# Substitutions in a minibinder against a Chloracidobacterium response regulatory domain

The target is a response regulatory domain-containing protein from Chloracidobacterium.

Target sequence: MKRVLVADDDIGIRAVIKSTLGREFEVVTVENGKLALEALQRDPQIACLLLDLDMPEMDGSETYRRLRQMPALADLPVIILTGNTSVQTEVDALRAGVVTYFRKPFSPGQLLSIVKATTRQRP

Starting binder: QPRRYRTVRFPSSTAFLMFLQFLLENANDLEDISEYFKDYFEFFREELGDDDDDDDDGYYYYLGEDDYPSLAEAFLNGNYRFENGYFTFELPQ

Computed backbone of the complex, before any changes:
């Protein structure tokens, strides 16, 4: 199974993603951006990052900026999760090259479908 | 003999609502639903661990491994209700 990292400070969001995606993916969870970067550096087999923008300490925007500056992670697919949404935030995420963007509450089934499409190997 | 039921209640958190929606759309047999409930609630147990704060007040604390099939049965049969911000399930014993 391919490995997916979830960075979100909300334990309930981590629980729902792990339970709903965990039968098709190995879901690894962390509660902040610092731990997300550490996990990504430690584990090159992580195929996709689900990244909450509204985390304390190192927020998701800073986490995203840092990971894109790391050559080994520059092409890592990233899906944004957020509870606070504006048109500008959505435009900024798309301009930064994220795969897509989900507002909370979101459909775990739709998230699963996108993660499957994102992590599918090319012929 | 009349069937006895145990009541369990869960706050209607955003995550729990998302989880129940997923089950309604993607799970349709007892074993699958039971395993989804187990994975969801055991995540909290693993993440929160043994906390000396209070050893009897968490709804996940009252769920043993044998409760997940009963919870799945209640879900499949619609034996639950939403009241005052809580989902209340009637688990057969």
């Amino acid at each position: 199974m391919k490995r997916v990292l979830v960075a979100d400070d909300d334990i309930g969001i981590r629980a729902v993603i792990k339970s709903t995606l965990g039968r098709e993916f190995e879901v690894v969870t962390v509660e902040n951006g610092k731990l997300a970067l550490e996990a990504l550096q430690r584990d090159p087999q992580i195929a996709c990052l689900l990244l909450d923008l509204d985390m304390p300490e190192m927020d998701g925007s800073e986490t995203y900026r840092r990971l894109r500056q790391m050559p080994a992670l520059a092409d890592l697919p990233v899906i944004i999760l957020t509870g606070n949404t504006s048109v500008q935030t959505e435009v900024d995420a798309l301009r930064a090259g994220v795969v897509t963007y989900f507002r909370k509450p979101f459909s775990p089934g739709q998230l699963l479908s996108i993660v499957k499409a994102t992590t599918r190997q090319r012929p | 003999q009349p069937r006895r039921y145990r009541t369990v209640r869960f706050p209607s958190s955003t995550a729990f609502l998302m989880f129940l929606q997923f089950l309604l759309e993607n799970a349709n047999d007892l074993e699958d639903i039971s395993e989804y409930f187990k994975d969801y609630f055991e995540f909290f147990r693993e993440e929160l661990g043994d906390d000396d704060d209070d050893d009897d007040d968490g709804y996940y604390y009252y769920l043993g491994e044998d409760d997940y099939p009963s919870l799945a049965e209640a879900f499949l049969n619609g034996n639950y209700r939403f009241e005052n911000g809580y989902f209340t399930f009637e688990l057969p014993q």

All structures and changes in binding described here are computed, not measured.

## Ala15Leu and Met18Gly

Should the binder carry Ala15Leu and Met18Gly, its predicted affinity falls steeply. In the binder's first helix, Ala15 sits against target Gly12, while Met18 reaches target Ile13, Val16, Pro105, Phe106 and Pro108. The mutant has no reliable pose. Leucine may crowd a tight spot and glycine removes a hydrophobic anchor, but their effects cannot be separated.

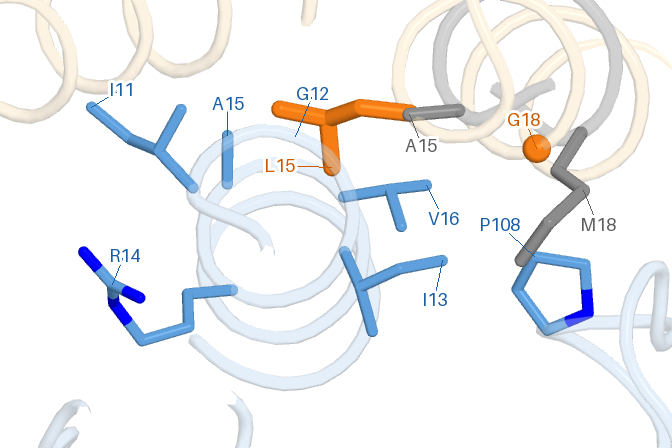
Ala15Leu and Met18Gly overlaid on the earlier pose near target Gly12, Ile13, Val16 and Pro108, with old side chains gray, new ones orange and target residues blue. Here and below, any dashes link polar atoms that lie close in one sampled model; some don't hold up in repeat predictions, and the text doesn't count them.

## Gln21Asn

Should Gln21Asn be adopted, the target is expected to be held more weakly. Binder Gln21 has no stable contact, whereas asparagine hydrogen-bonds to the backbone of target Phe106 and touches Pro108. New contacts form around the start of the first helix, but Thr14, Met18 and Phe22 lose target Pro105, Pro108 and Gly109, respectively. The packing lost apparently outweighs the gains.

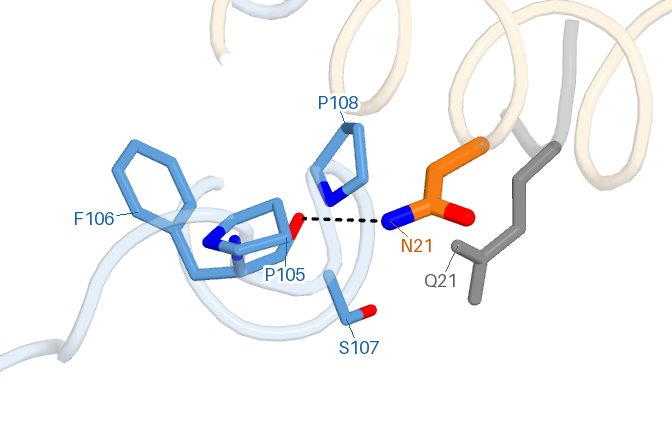
Gln21Asn beside target Pro105, Phe106, Ser107 and Pro108.

## Asp32Ser and Glu47Pro

Asp32Ser with Glu47Pro probably makes a much worse binder. These second-helix positions lose their salt bridges to target Arg23 and Arg14, respectively, and both position 47 and binder Leu48 leave target Ile11. Proline may also distort the helix. The starting design remains the current lead.

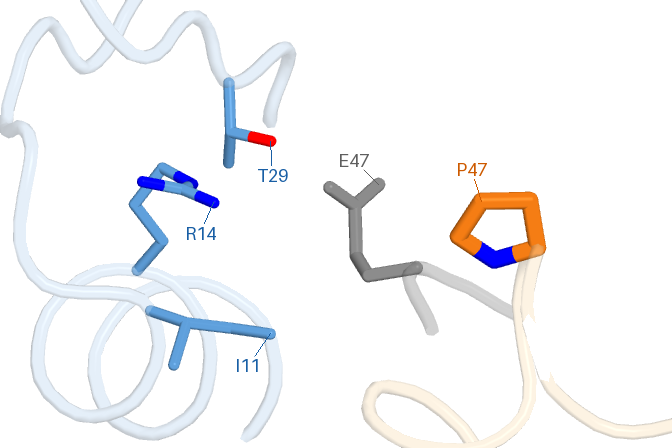
Glu47Pro with target Ile11, Arg14 and Thr29.

## Asp32Asn

With Asp32Asn, the binder's modelled hold tightens. Asparagine gives up the salt bridge and only grazes target Arg23, but binder Glu35 now lies against that arginine and Asp39 pairs with its charge. These replacement contacts may suit it better. This mutant becomes the current lead.

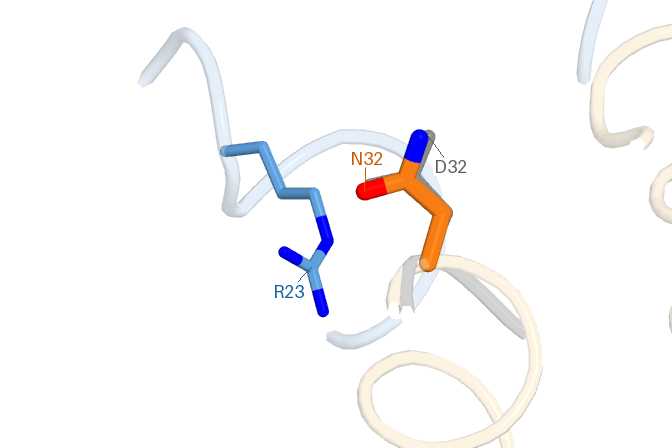
Asp32Asn beside target Arg23.

## Glu35Asp and Asp39Val

If Glu35Asp and Asp39Val are engineered in, the binder is predicted to be a tighter partner. The shorter Asp35 replaces packing and a backbone hydrogen bond at target Arg23 with a salt bridge. Val39 surrenders its own bridge, keeps target Ser19 and adds Lys18, whose aliphatic stem suits a nonpolar neighbour.

Binder Asn32 now hydrogen-bonds to Arg23, and Tyr36 gains a backbone hydrogen bond with Ser19, although Met18 leaves target Val16. Neither substitution can take sole credit, and both enter the current lead.

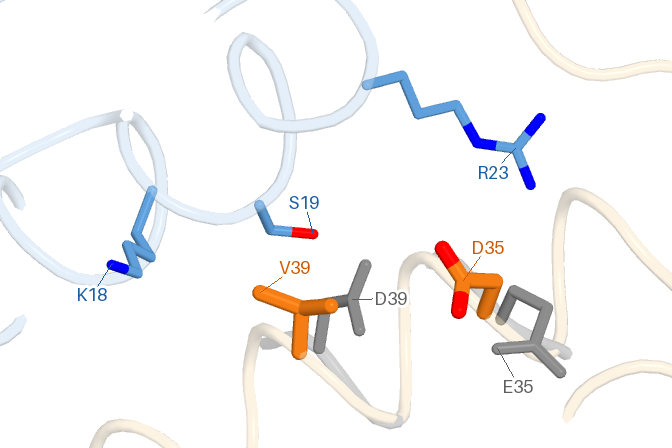
Glu35Asp and Asp39Val with target Lys18, Ser19 and Arg23.

## Tyr36Lys and Phe44Leu

Should the binder carry Tyr36Lys and Phe44Leu, its computed affinity drops sharply. Binder Tyr36 covers target Ser19, Thr20 and Arg23; lysine holds none of them, and the Asp35 salt bridge disappears too. A positive charge beside arginine is a plausible cause. Leu44 keeps target Ile11 and Ala15 but loses Gly12.

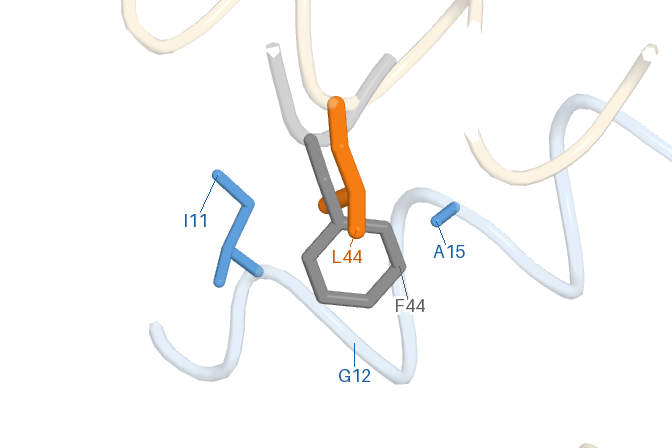
Phe44Leu with target Ile11, Gly12 and Ala15.

## Met18Leu

Should Met18Leu be adopted, the predicted grip is weaker. Methionine reaches target Ile13, Pro105, Phe106 and Pro108, whereas leucine retains only Pro105, which binder Thr14 loses. Hydrophobicity alone seems insufficient: this pocket appears to need methionine's long, flexible chain.

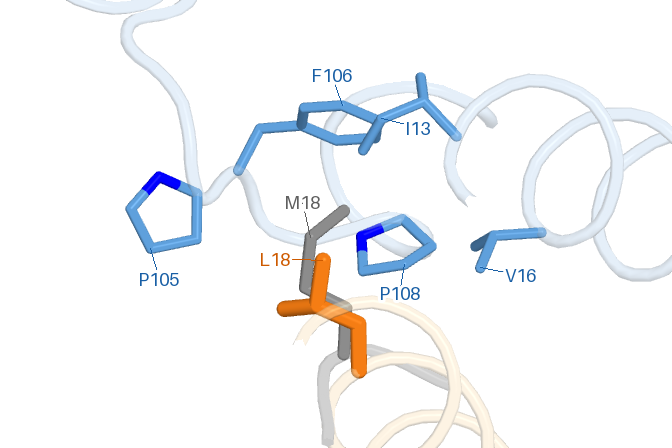
Met18Leu among target Ile13, Val16, Pro105, Phe106 and Pro108.

## Phe19Pro and Phe22Lys

Phe19Pro with Phe22Lys is likely to bind far less well. Binder Phe19 only skims the target, but Phe22 rests on target Thr20, Pro108 and Gly109. No dependable pose emerges. Proline could break the first helix, and lysine puts a charge where a flat ring lay; either might be responsible.

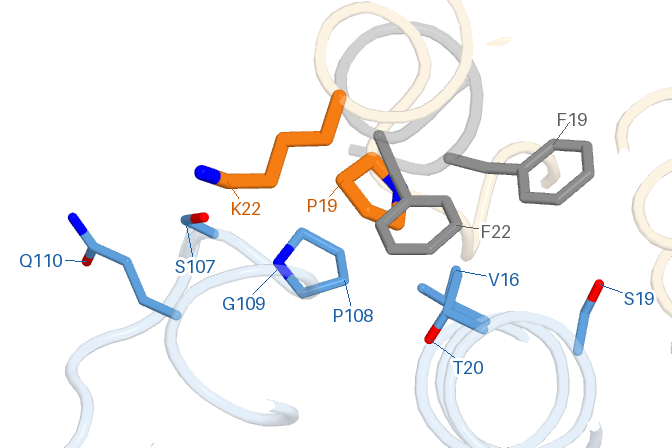
Phe19Pro and Phe22Lys overlaid on the earlier pose near target Val16, Thr20, Pro108 and Gly109.

## Tyr36Gln and Tyr40Trp

With Tyr36Gln and Tyr40Trp, the predicted hold loosens greatly, and the binder's placement becomes uncertain. Glutamine removes the ring over target Ser19, Thr20 and Arg23. Tryptophan may be too bulky where Tyr40 meets target Ala15 and Val16, though it is not tested alone.

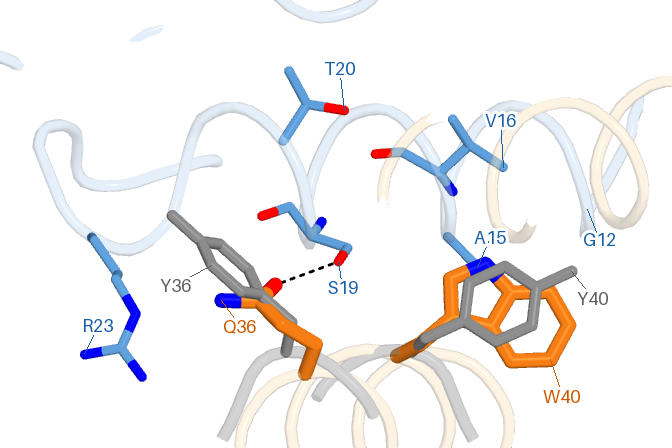
Tyr36Gln and Tyr40Trp with target Ala15, Val16, Ser19, Thr20 and Arg23.

## Phe22Asn and Phe44Ala

If Phe22Asn and Phe44Ala are introduced, the target is expected to find a far looser partner. The binder loses one ring from target Thr20, Pro108 and Gly109 and another from Ile11, Gly12 and Ala15. Stripping nonpolar surface from both helices probably explains why no convincing pose remains.

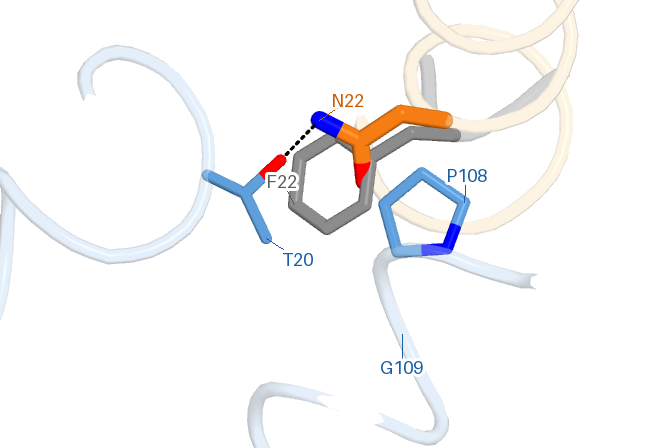
Phe22Asn with target Thr20, Pro108 and Gly109.

## Tyr36Lys

Should the binder carry Tyr36Lys alone, its predicted affinity falls a long way. With the tyrosine gone from target Ser19, Thr20 and Arg23, the complex cannot be modelled with confidence. This substitution is therefore enough to account for the earlier loss alongside Phe44Leu.

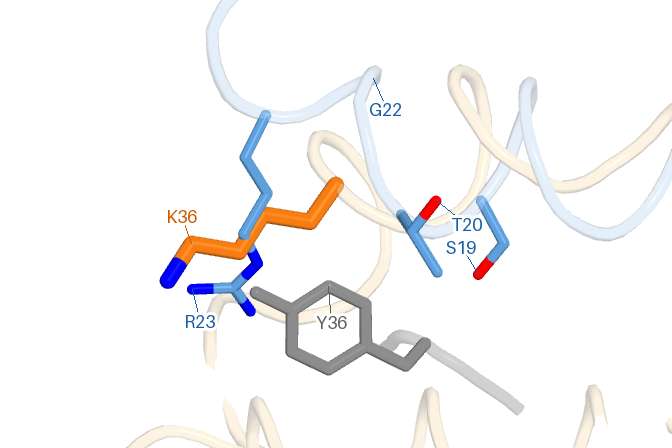
Tyr36Lys overlaid on the earlier pose near target Ser19, Thr20, Gly22 and Arg23.

## Tyr40Phe

Should Tyr40Phe be adopted, the target is predicted to be held about as tightly. The ring still covers target Ala15 and Val16, so the hydroxyl appears dispensable. Binder Tyr36 loses its backbone hydrogen bond, while Met18 regains target Val16. The current lead keeps tyrosine.

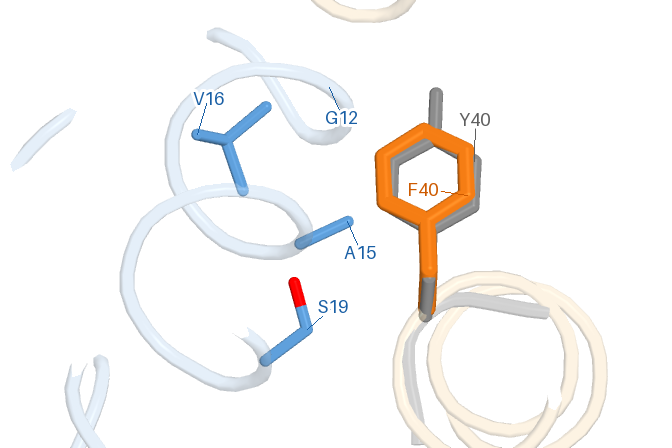
Tyr40Phe with target Gly12, Ala15, Val16 and Ser19.

## Phe22Gln and Tyr36Thr

Phe22Gln with Tyr36Thr probably gives a far poorer binder, and no trustworthy pose is found. Both rings flanking target Thr20 give way to smaller polar side chains, which presumably cannot cover the surface running from target Pro108 to Arg23.

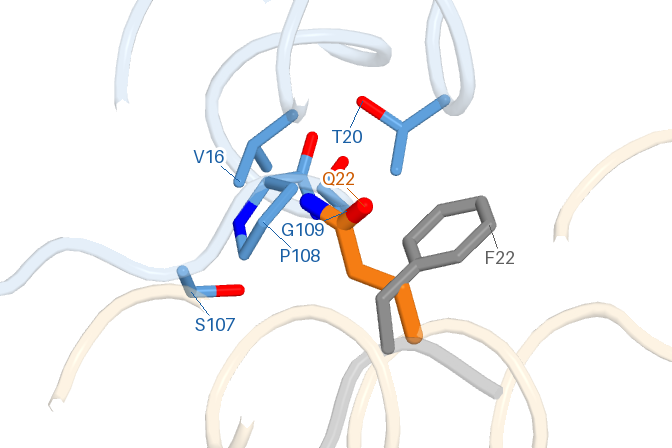
Phe22Gln overlaid on the earlier pose near target Thr20, Pro108 and Gly109.

## Phe19Ile

With Phe19Ile, the computed hold is essentially unchanged. Phenylalanine brushes target Val16, Ser19 and Thr20, and isoleucine brushes the latter two, while binder Met18 recovers Val16. Such marginal contact seems not to require a ring. The substitution is not carried forward.

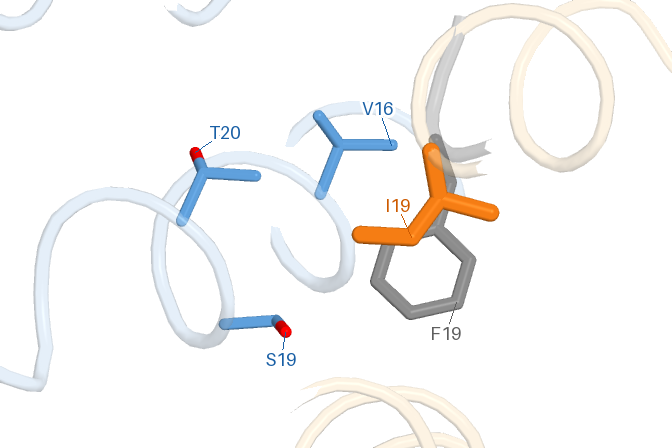
Phe19Ile with target Val16, Ser19 and Thr20.

## Phe19Leu and Asn32Glu

If Phe19Leu and Asn32Glu are built in, the modelled partnership is tighter. Leu19 remains in light contact with the target, and binder Met18 regains target Val16. Glu32 lies against target Arg23 without asparagine's hydrogen bond. Its charge may complement the arginine, but it forms no salt bridge, and the contacts do not clearly explain the gain. Both substitutions join the current lead.

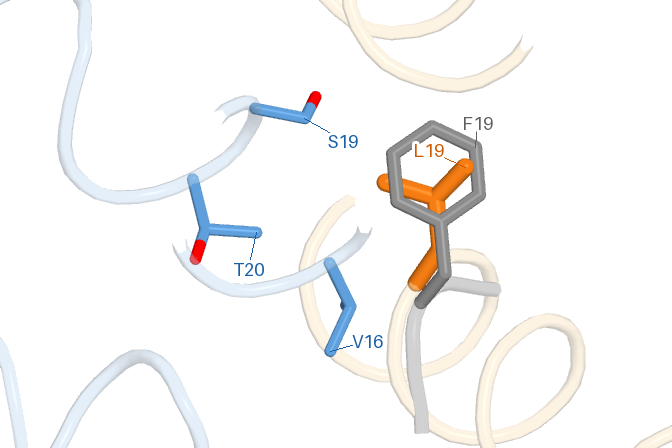
Phe19Leu with target Val16, Ser19 and Thr20.

## Phe44Leu and Tyr62Gln

Should the binder carry Phe44Leu and Tyr62Gln, its predicted affinity holds roughly steady. Leu44 loses target Gly12 but keeps Ile11 and Ala15, which appears sufficient. Position 62, in a binder loop, has no lasting target contact either way. Neither substitution is kept.

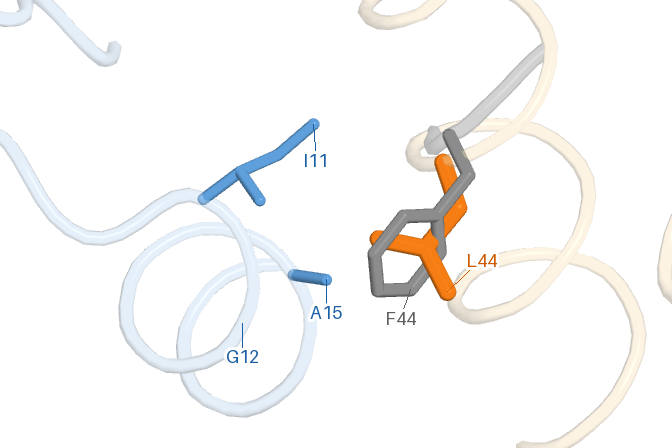
Phe44Leu with target Ile11, Gly12 and Ala15.

## Tyr40Phe and Asp53Ala

Should Tyr40Phe and Asp53Ala be adopted, the expected grip is about the same. Phe40 again preserves the packing on target Ala15 and Val16, and binder loop position 53 makes no stable contact before or after. The current lead stands.

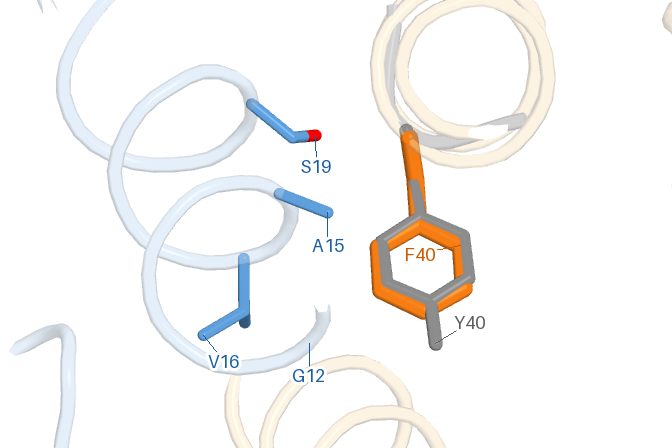
Tyr40Phe with target Gly12, Ala15, Val16 and Ser19.

## The resulting design

The best design differs from the start by Phe19Leu, Asp32Glu (by way of asparagine), Glu35Asp and Asp39Val. It is predicted to bind far better, with a confidently modelled interface.

Final binder: QPRRYRTVRFPSSTAFLMLLQFLLENANDLEEISDYFKVYFEFFREELGDDDDDDDDGYYYYLGEDDYPSLAEAFLNGNYRFENGYFTFELPQ

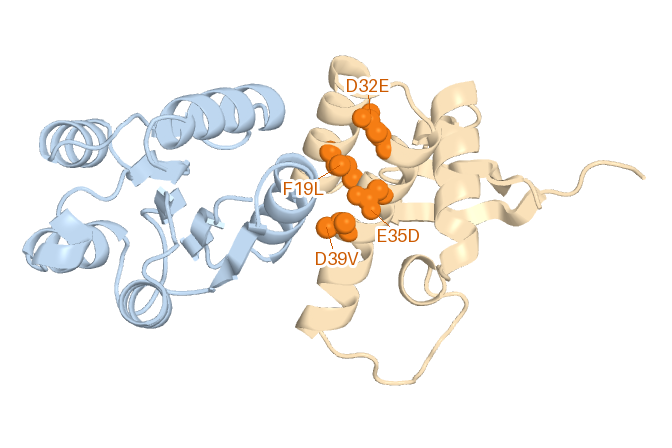
The final complex, with the target pale blue, the binder pale orange and side chains that differ from the start as orange spheres.

## What the predictions favor

The predictions favor two binder helices laying nonpolar side chains along the target helix from Ile11 to Thr20 and the patch around target Pro108. The clearest needs are binder Met18, reaching the pocket at target Ile13 and Phe106, and Tyr36, covering target Ser19, Thr20 and Arg23. Binder Phe22 and the small Ala15 also look worth keeping, though they are only ever changed alongside other residues.

Binder position 40 accepts tyrosine or phenylalanine, position 44 phenylalanine or leucine, and position 19 phenylalanine, isoleucine or leucine. Binder Phe43 and Leu48 add packing at target Ile11 but are untested.

At the edges, the favored arrangement places binder Glu32 and Asp35 by target Arg23, Val39 by target Lys18, and Glu47 by target Arg14. The predictions argue against lysine at binder position 36, leucine at 18 and asparagine at 21. Mutants that put proline in either helix or replace the interface rings with polar side chains also fare poorly.